# Recognizing a strand edge on a VOC domain protein

An exposed β-strand poses two chemical problems for a binder. Its backbone amides and carbonyls need partners in the correct register to replace the water around them, and the side chains beside them need a surface of matching shape and polarity. On this target, a VOC domain-containing protein from Chloroflexota, the strands at the site mixed small, polar and hydrophobic residues and were bordered by a loop rich in acids and histidines. The binder was an 89-residue miniprotein. All structures and changes in binding described here came from calculation, not experiment.

Target sequence: MTMEGRMAETFLNAATTFLVTDVERTIEWYERVLGFEVATTMRGHGPGQDDDVDDEHEHTGPVVFAIIQRGDIAIMLAATTEPIRPNRDFPGASEAIDLYVWMGEPQDVADLHDSCEQRGVPVLRPLAETFYEMVEFGIADCDGRLIVFGA

Starting binder sequence: SEKRKLRQQVQAALQQLIWLLEEAYSNGEDNSRYELKFIFTVEDEDGEDTKRTYTFYFTIKNNDDFDEQLEEAEEKLNKAMEKMLEEVD

The predicted pose of the binder on its target:
Amino acid sequence: MTMEGRMAETFLNAATTFLVTDVERTIEWYERVLGFEVATTMRGHGPGQDDDVDDEHEHTGPVVFAIIQRGDIAIMLAATTEPIRPNRDFPGASEAIDLYVWMGEPQDVADLHDSCEQRGVPVLRPLAETFYEMVEFGIADCDGRLIVFGA
Amino acid sequence: SEKRKLRQQVQAALQQLIWLLEEAYSNGEDNSRYELKFIFTVEDEDGEDTKRTYTFYFTIKNNDDFDEQLEEAEEKLNKAMEKMLEEVD
Repeated sequence: MTMEGRMAETFLNAATTFLVTDVERTIEWYERVLGFEVATTMRGHGPGQDDDVDDEHEHTGPVVFAIIQRGDIAIMLAATTEPIRPNRDFPGASEAIDLYVWMGEPQDVADLHDSCEQRGVPVLRPLAETFYEMVEFGIADCDGRLIVFGA
Repeated sequence: SEKRKLRQQVQAALQQLIWLLEEAYSNGEDNSRYELKFIFTVEDEDGEDTKRTYTFYFTIKNNDDFDEQLEEAEEKLNKAMEKMLEEVD
């Protein structure tokens, strides 16, 4: 009985994958604007390269995959050549979000909002107190995805 | 925990590597090289967080057995993961 009531939750965390046209640009944007840190990169080298290379800097190719994270939030970034289509760009879905981030305190949400405004980040949902007693705001990321923050 | 995050990073990287190997093999690509980098946090002697980086390279050779290349990549990743996990408290 008591031990069954102490069983840990088996679903621990989740991560999503954003398809992006420029993985390195996306890393830089999330680092600068939202304080994410890069955890993993996978970089390709151009065709025709071999192991006998004297200048490695000239053979560096683009990053094709990355994992960025902050706290318990992780986002996988994978390169695509296709145009990006945020959820809100689908017909009938103008309020759809791509990511909701729960923050620790309402003041943390307000501080992030003010930082985003100061940087000129498009604010798609103004900072507001909701009927259900949360403070929320939403921004567009570098590809136009709606990201909402609340506490 | 940091150990759990690291295992998740390695597992995600393996899945992406498998996808890249399948794409390269299907497209007839040969000698394509990839740099895979893991960046993780460890606690130093003073209790301060510091970053560690593990990097390895993988080359896709279309003239080699695909299963053998995959097994080599998996073995390298598992060894790297075990070493990285020993550094994380």

In the starting model, the binder's first strand ran alongside the target's, with backbone hydrogen bonds from binder R33, E35, K37 and I39 to target H45, R43, T41 and A39, respectively. The binder's first helix lay over the adjoining surface, including target M42, F65 and I67. Each design was compared with the reference, meaning the best design up to that point, and all substitutions were in the binder.

## 1. L17V and F38L

Together, L17V and F38L were predicted to impair binding severely. In the reference, L17 of the first helix grazed target M42, and F38 of the first strand rested against target T40. The variant could not be placed reliably on the target. Both substitutions removed hydrophobic bulk, which may have loosened the interface or the binder's own fold, but their effects could not be separated.

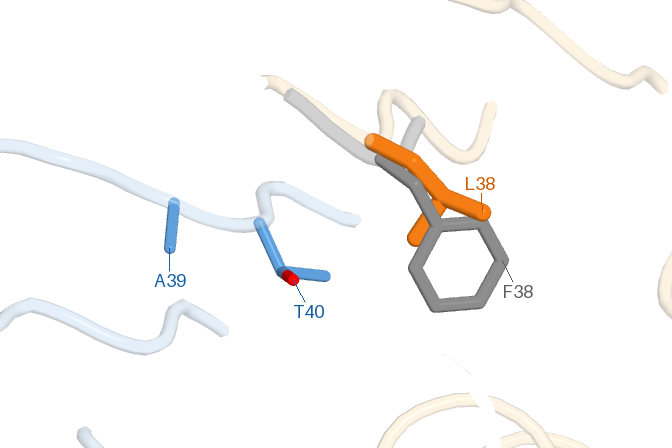
Binder F38L beside target A39 and T40, with the old side chain in gray, the new one in orange and target residues in blue. These views use one predicted model apiece and draw its polar contacts as dashes; the text follows the consensus of the predictions, so the two can differ.

## 2. L20F and E35H

The calculation disfavored the combination of L20F and E35H. Helix residue L20 had touched target M42, while E35 had paired through its backbone with target R43. One substitution enlarged a hydrophobic side chain, and the other removed a negative charge beside an arginine. No dependable model of the complex emerged, and this design alone could not show which was responsible.

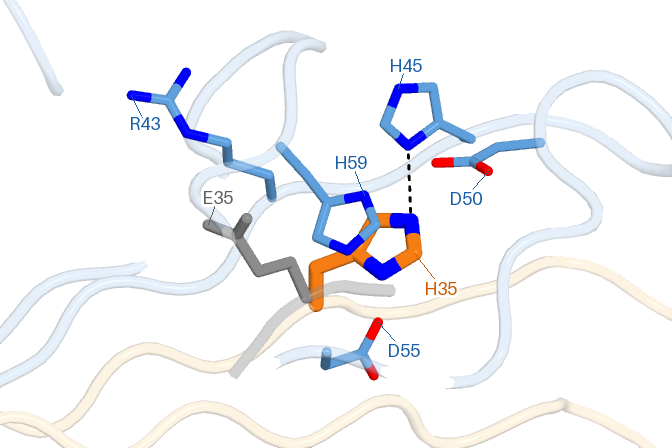
Binder E35H near target R43, H45, D50, D55 and H59.

## 3. Y34R

Y34R gave a predicted loss. The tyrosine, on the first strand, had lain across target M42 and G44, whereas arginine only brushed R43, G44 and H45. The backbone bond from binder R33 to target H45 also disappeared, as did the contacts of binder R4 with target L12 and binder I39 with target A39. Glycine leaves room for a flat ring to approach the backbone, and a flexible cation near target R43 was probably a poor replacement.

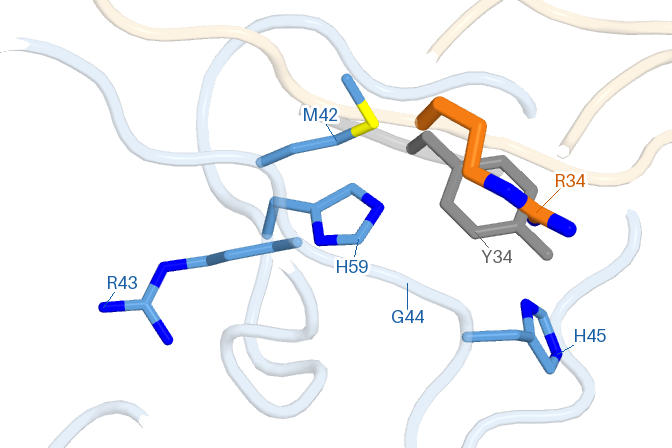
Binder Y34R among target M42, R43, G44, H45 and H59.

## 4. L36R and I39V

A large predicted loss followed L36R and I39V. Both lay in the first strand, where L36 had contacted target M42 and I39 had both touched target A39 and hydrogen-bonded to its backbone. The variant's position on the target was uncertain. A charge against methionine seems more disruptive than the removal of one carbon from isoleucine, but neither substitution was tested alone.

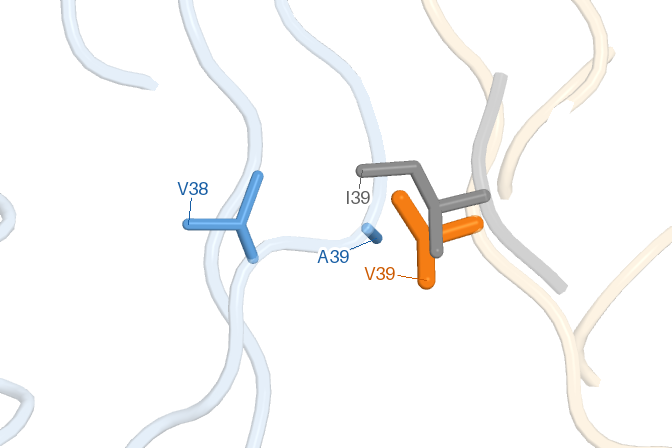
Binder I39V next to target V38 and A39.

## 5. R4Y and R33L

R4Y and R33L left predicted binding essentially unchanged, and neither was kept. Near the start of the helix, tyrosine met target L12 as arginine had. On the strand, L33 retained the backbone bond and packing with target H45 but gave up the salt bridge to D51. That ion pair, probably exposed to water, appeared dispensable in this combination.

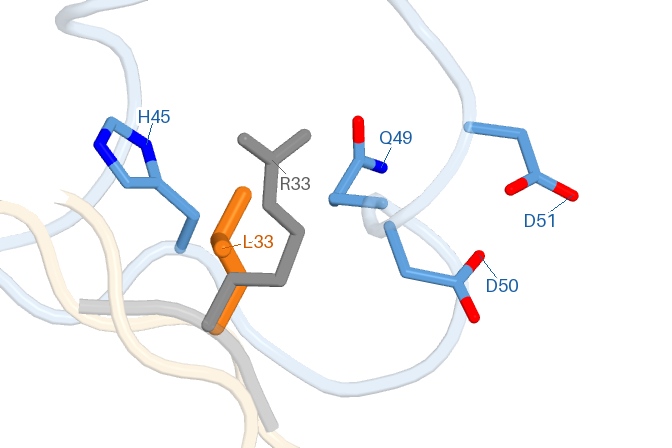
Binder R33L near target H45, Q49, D50 and D51.

## 6. Q16M

The calculation was indifferent to Q16M. Methionine at this helix position touched target M42 and F65, just as glutamine had. A more hydrophobic side chain might suit such neighbors, but it reached no new partner, and the starting design remained the reference.

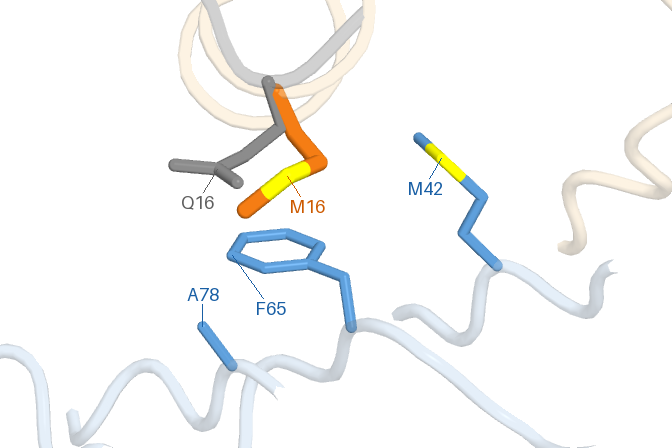
Binder Q16M facing target M42, F65 and A78.

## 7. L20F

L20F on its own was predicted to improve binding. Phenylalanine preserved the helix's contact with target M42 and extended it to V64, plausibly covering more nonpolar surface than leucine could. This design became the reference. It also suggested that the loss in design 2 had come from E35H, alone or through the pairing.

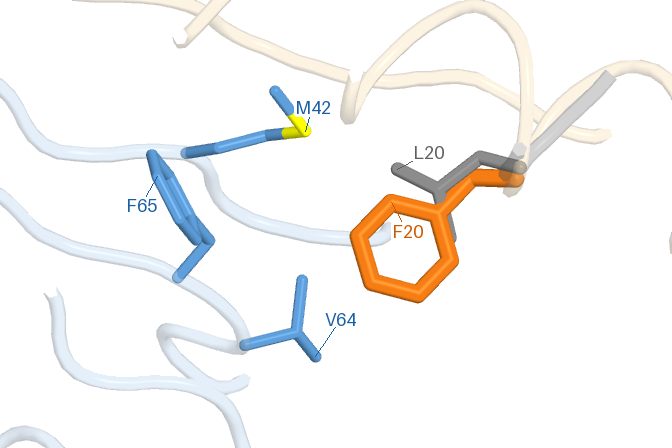
Binder L20F beside target M42, V64 and F65.

## 8. Q16R

Q16R produced no appreciable change in predicted binding and was not retained. Arginine also lay against target M42 and F65. The similar outcomes for glutamine, methionine and arginine suggested that the contact used the aliphatic stem common to all three, with little preference for the end group.

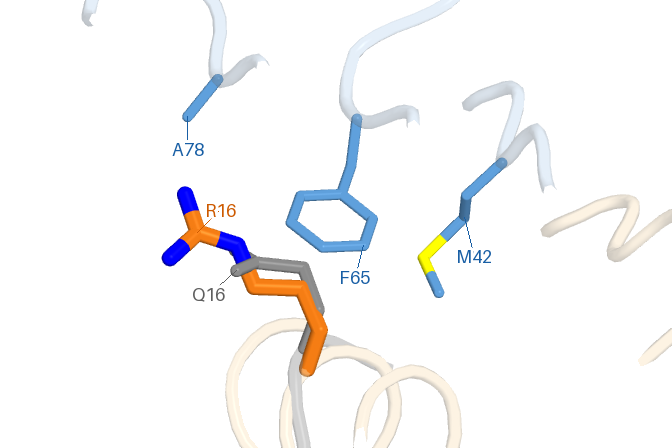
Binder Q16R facing target M42, F65 and A78.

## 9. A13I and Y57Q

A13I with Y57Q was strongly disfavored by the calculation. Helix residue A13 had been in light contact with target T40, M42 and F65, and Y57 of the second strand had leaned on target H59. The variant yielded no trustworthy binding arrangement. A branched isoleucine may have crowded the space under the helix, or glutamine may have lost useful aromatic packing, or both.

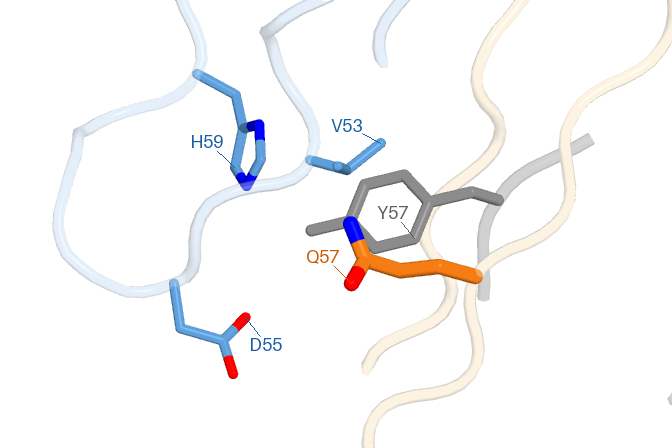
Binder Y57Q near target V53, D55 and H59, with the variant laid onto the earlier design's pose.

## 10. K5V and S32G

Predicted binding stayed about level with K5V and S32G, so the reference stood. Helix residue K5 had formed a hydrogen bond to the backbone of target G71 and a salt bridge with D72, whereas valine only skimmed Q69. At the start of the first strand, glycine lost the serine's faint contacts with target H45 and P47. These peripheral interactions seemed to contribute little, perhaps because water competes well for exposed polar groups.

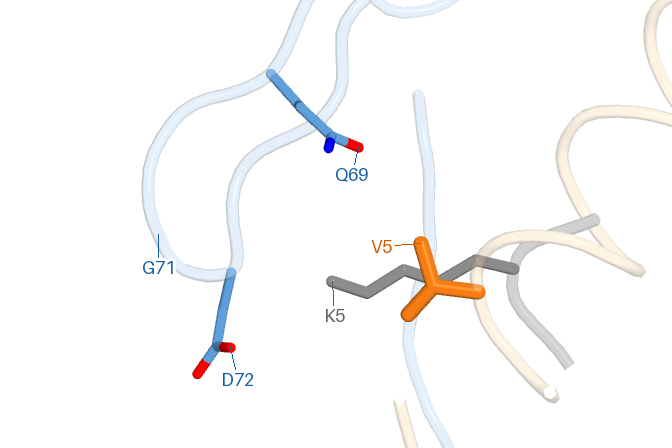
Binder K5V near target Q69, G71 and D72.

## 11. E35D

E35D brought a large predicted loss. Glutamate had lain against target R43 and H59 and formed a salt bridge with R43. Aspartate kept the backbone pairing and found a hydrogen bond to target H45, but lost those side-chain contacts. Elsewhere, binder F20 gained target F65, while binder K5 lost its bonds to target G71 and D72 and binder Q9 left target A39.

Since the charge was conserved, reach and shape were the likelier causes, along with aspartate's lower preference for strands. The distant changes suggested that the whole binder had shifted.

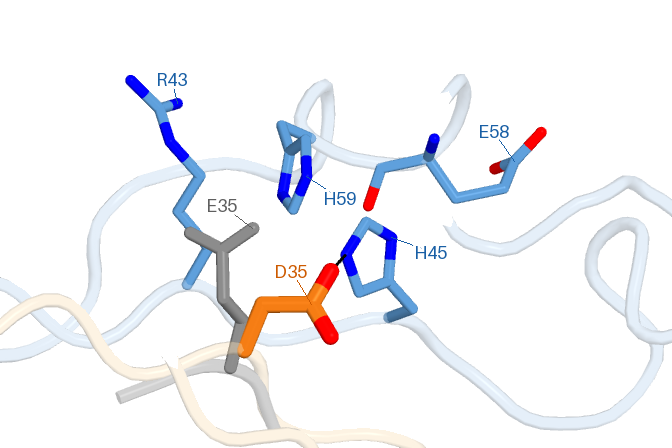
Binder E35D among target R43, H45, E58 and H59.

## 12. K37L

K37L was predicted to impair binding. This strand position kept its backbone hydrogen bond to target T41, so the contacts did not explain the result. A polar side chain may simply have been better suited to the surroundings.

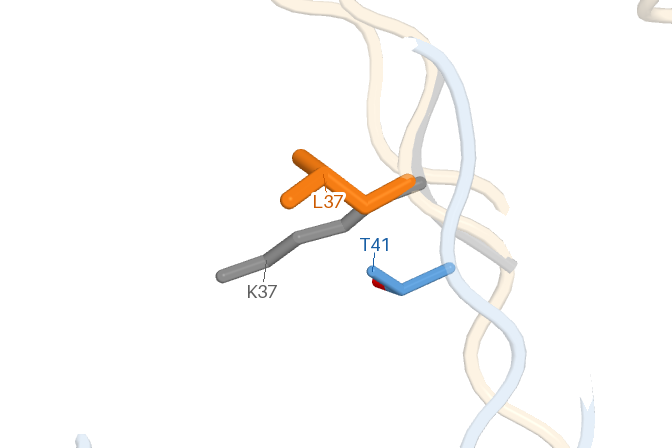
Binder K37L opposite target T41.

## 13. F20Y and K37E

The calculation favored F20Y together with K37E, and both entered the reference. Tyrosine maintained the packing with target M42 and V64 and added a hydrogen bond to the V64 backbone. Binder E37 paired with target T41 as lysine had. The new bond offered a plausible explanation, although the two substitutions were not separated.

Binder E35 lost its salt bridge to target R43 in this design, so that ion pair alone was unlikely to account for the earlier preference for glutamate over aspartate.

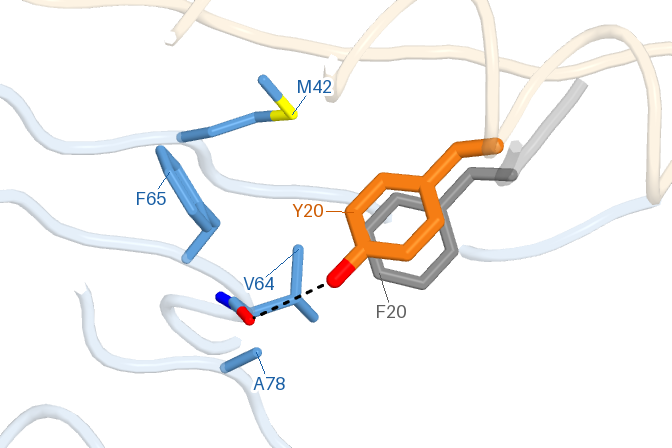
Binder F20Y beside target M42, V64, F65 and A78.

## 14. E37Q and F38N

E37Q and F38N resulted in a predicted loss. Binder Q37 preserved the backbone bond to target T41, while N38 exchanged the phenylalanine's packing against target T40 for a hydrogen bond to it. The salt bridge between binder E35 and target R43 returned. The added polar contacts may not have repaid the loss of the ring, an interpretation consistent with design 1, though removing the charge at binder position 37 could also have mattered.

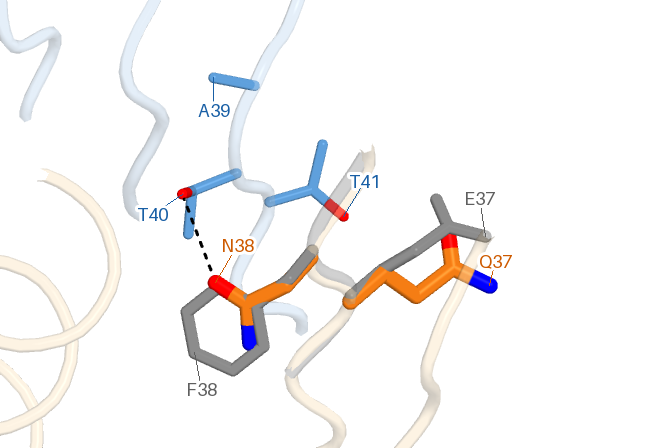
Binder E37Q and F38N along target A39, T40 and T41.

## 15. Q9V

Q9V gave a predicted gain and was carried forward. In the reference, this helix glutamine had touched target A39 and hydrogen-bonded to Q69. Valine gave up that bond but nestled against A39, T40 and I67, and binder E37 gained a hydrogen bond, involving backbone, to target T40. A compact nonpolar group probably fitted this patch better than a long amide and may have let the strands settle together.

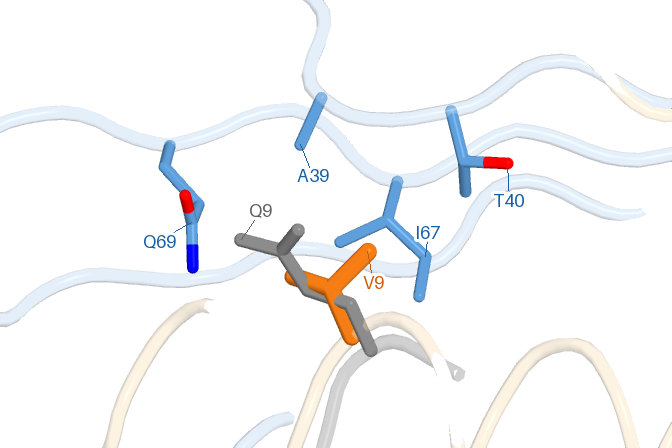
Binder Q9V against target A39, T40, I67 and Q69.

## 16. E43K

E43K made no meaningful difference to predicted binding and was not kept. Neither side chain at this first-strand position made a lasting contact with the target, which probably explains why reversing the charge was tolerated. A new contact between binder E29 and target P47 brought no evident benefit.

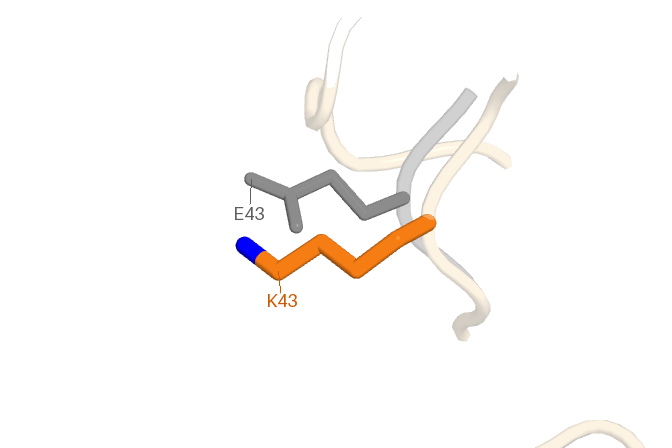
Binder E43K, with no target residue close enough to be drawn.

## The resulting design

Design 15 was the best overall, carrying Q9V, L20Y and K37E relative to the start. It was predicted to bind far better than the starting design, and its interface was modelled with confidence.

Final binder sequence: SEKRKLRQVVQAALQQLIWYLEEAYSNGEDNSRYELEFIFTVEDEDGEDTKRTYTFYFTIKNNDDFDEQLEEAEEKLNKAMEKMLEEVD

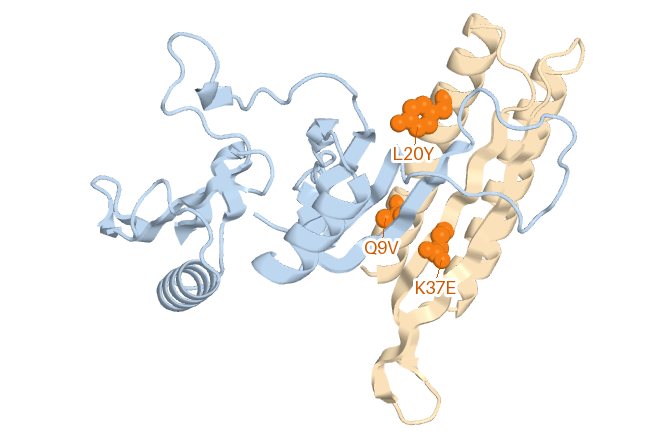
The whole final complex, with the target in pale blue, the binder in pale orange and the side chains that differ from the start as orange spheres.

## What the target wanted from a binder

The predictions favored a paired strand supported by close side-chain packing. Binder positions 33, 35, 37 and 39 supplied backbone bonds along target H45 to A39. Between them, Y34, L36 and F38 covered target G44, M42 and T40. The evidence for an aromatic ring at 34 was direct, whereas that for hydrophobic residues at 36 and 38 came only from paired substitutions. Glutamate was preferred at binder position 35, and both lysine and glutamate at 37 appeared in favored designs.

On the helix, the calculation favored a compact hydrophobic residue at position 9, against target A39, T40 and I67, and an aromatic ring at 20, over target M42 and V64. The best design used tyrosine there, which also bonded to the target backbone. Position 16 accepted long side chains of varied polarity, and positions 4, 5, 32, 33 and 43 tolerated the changes tried.

The clearest substitutions to avoid were arginine at binder position 34, aspartate at 35 and leucine at 37. Histidine at 35, arginine at 36, smaller residues at 17, 38 or 39, added bulk at 13 and loss of the ring at 57 were suspect, though none was isolated. Overall, the predictions rewarded a close fit over target A39 to G44 and the neighboring hydrophobic residues more consistently than they rewarded salt bridges.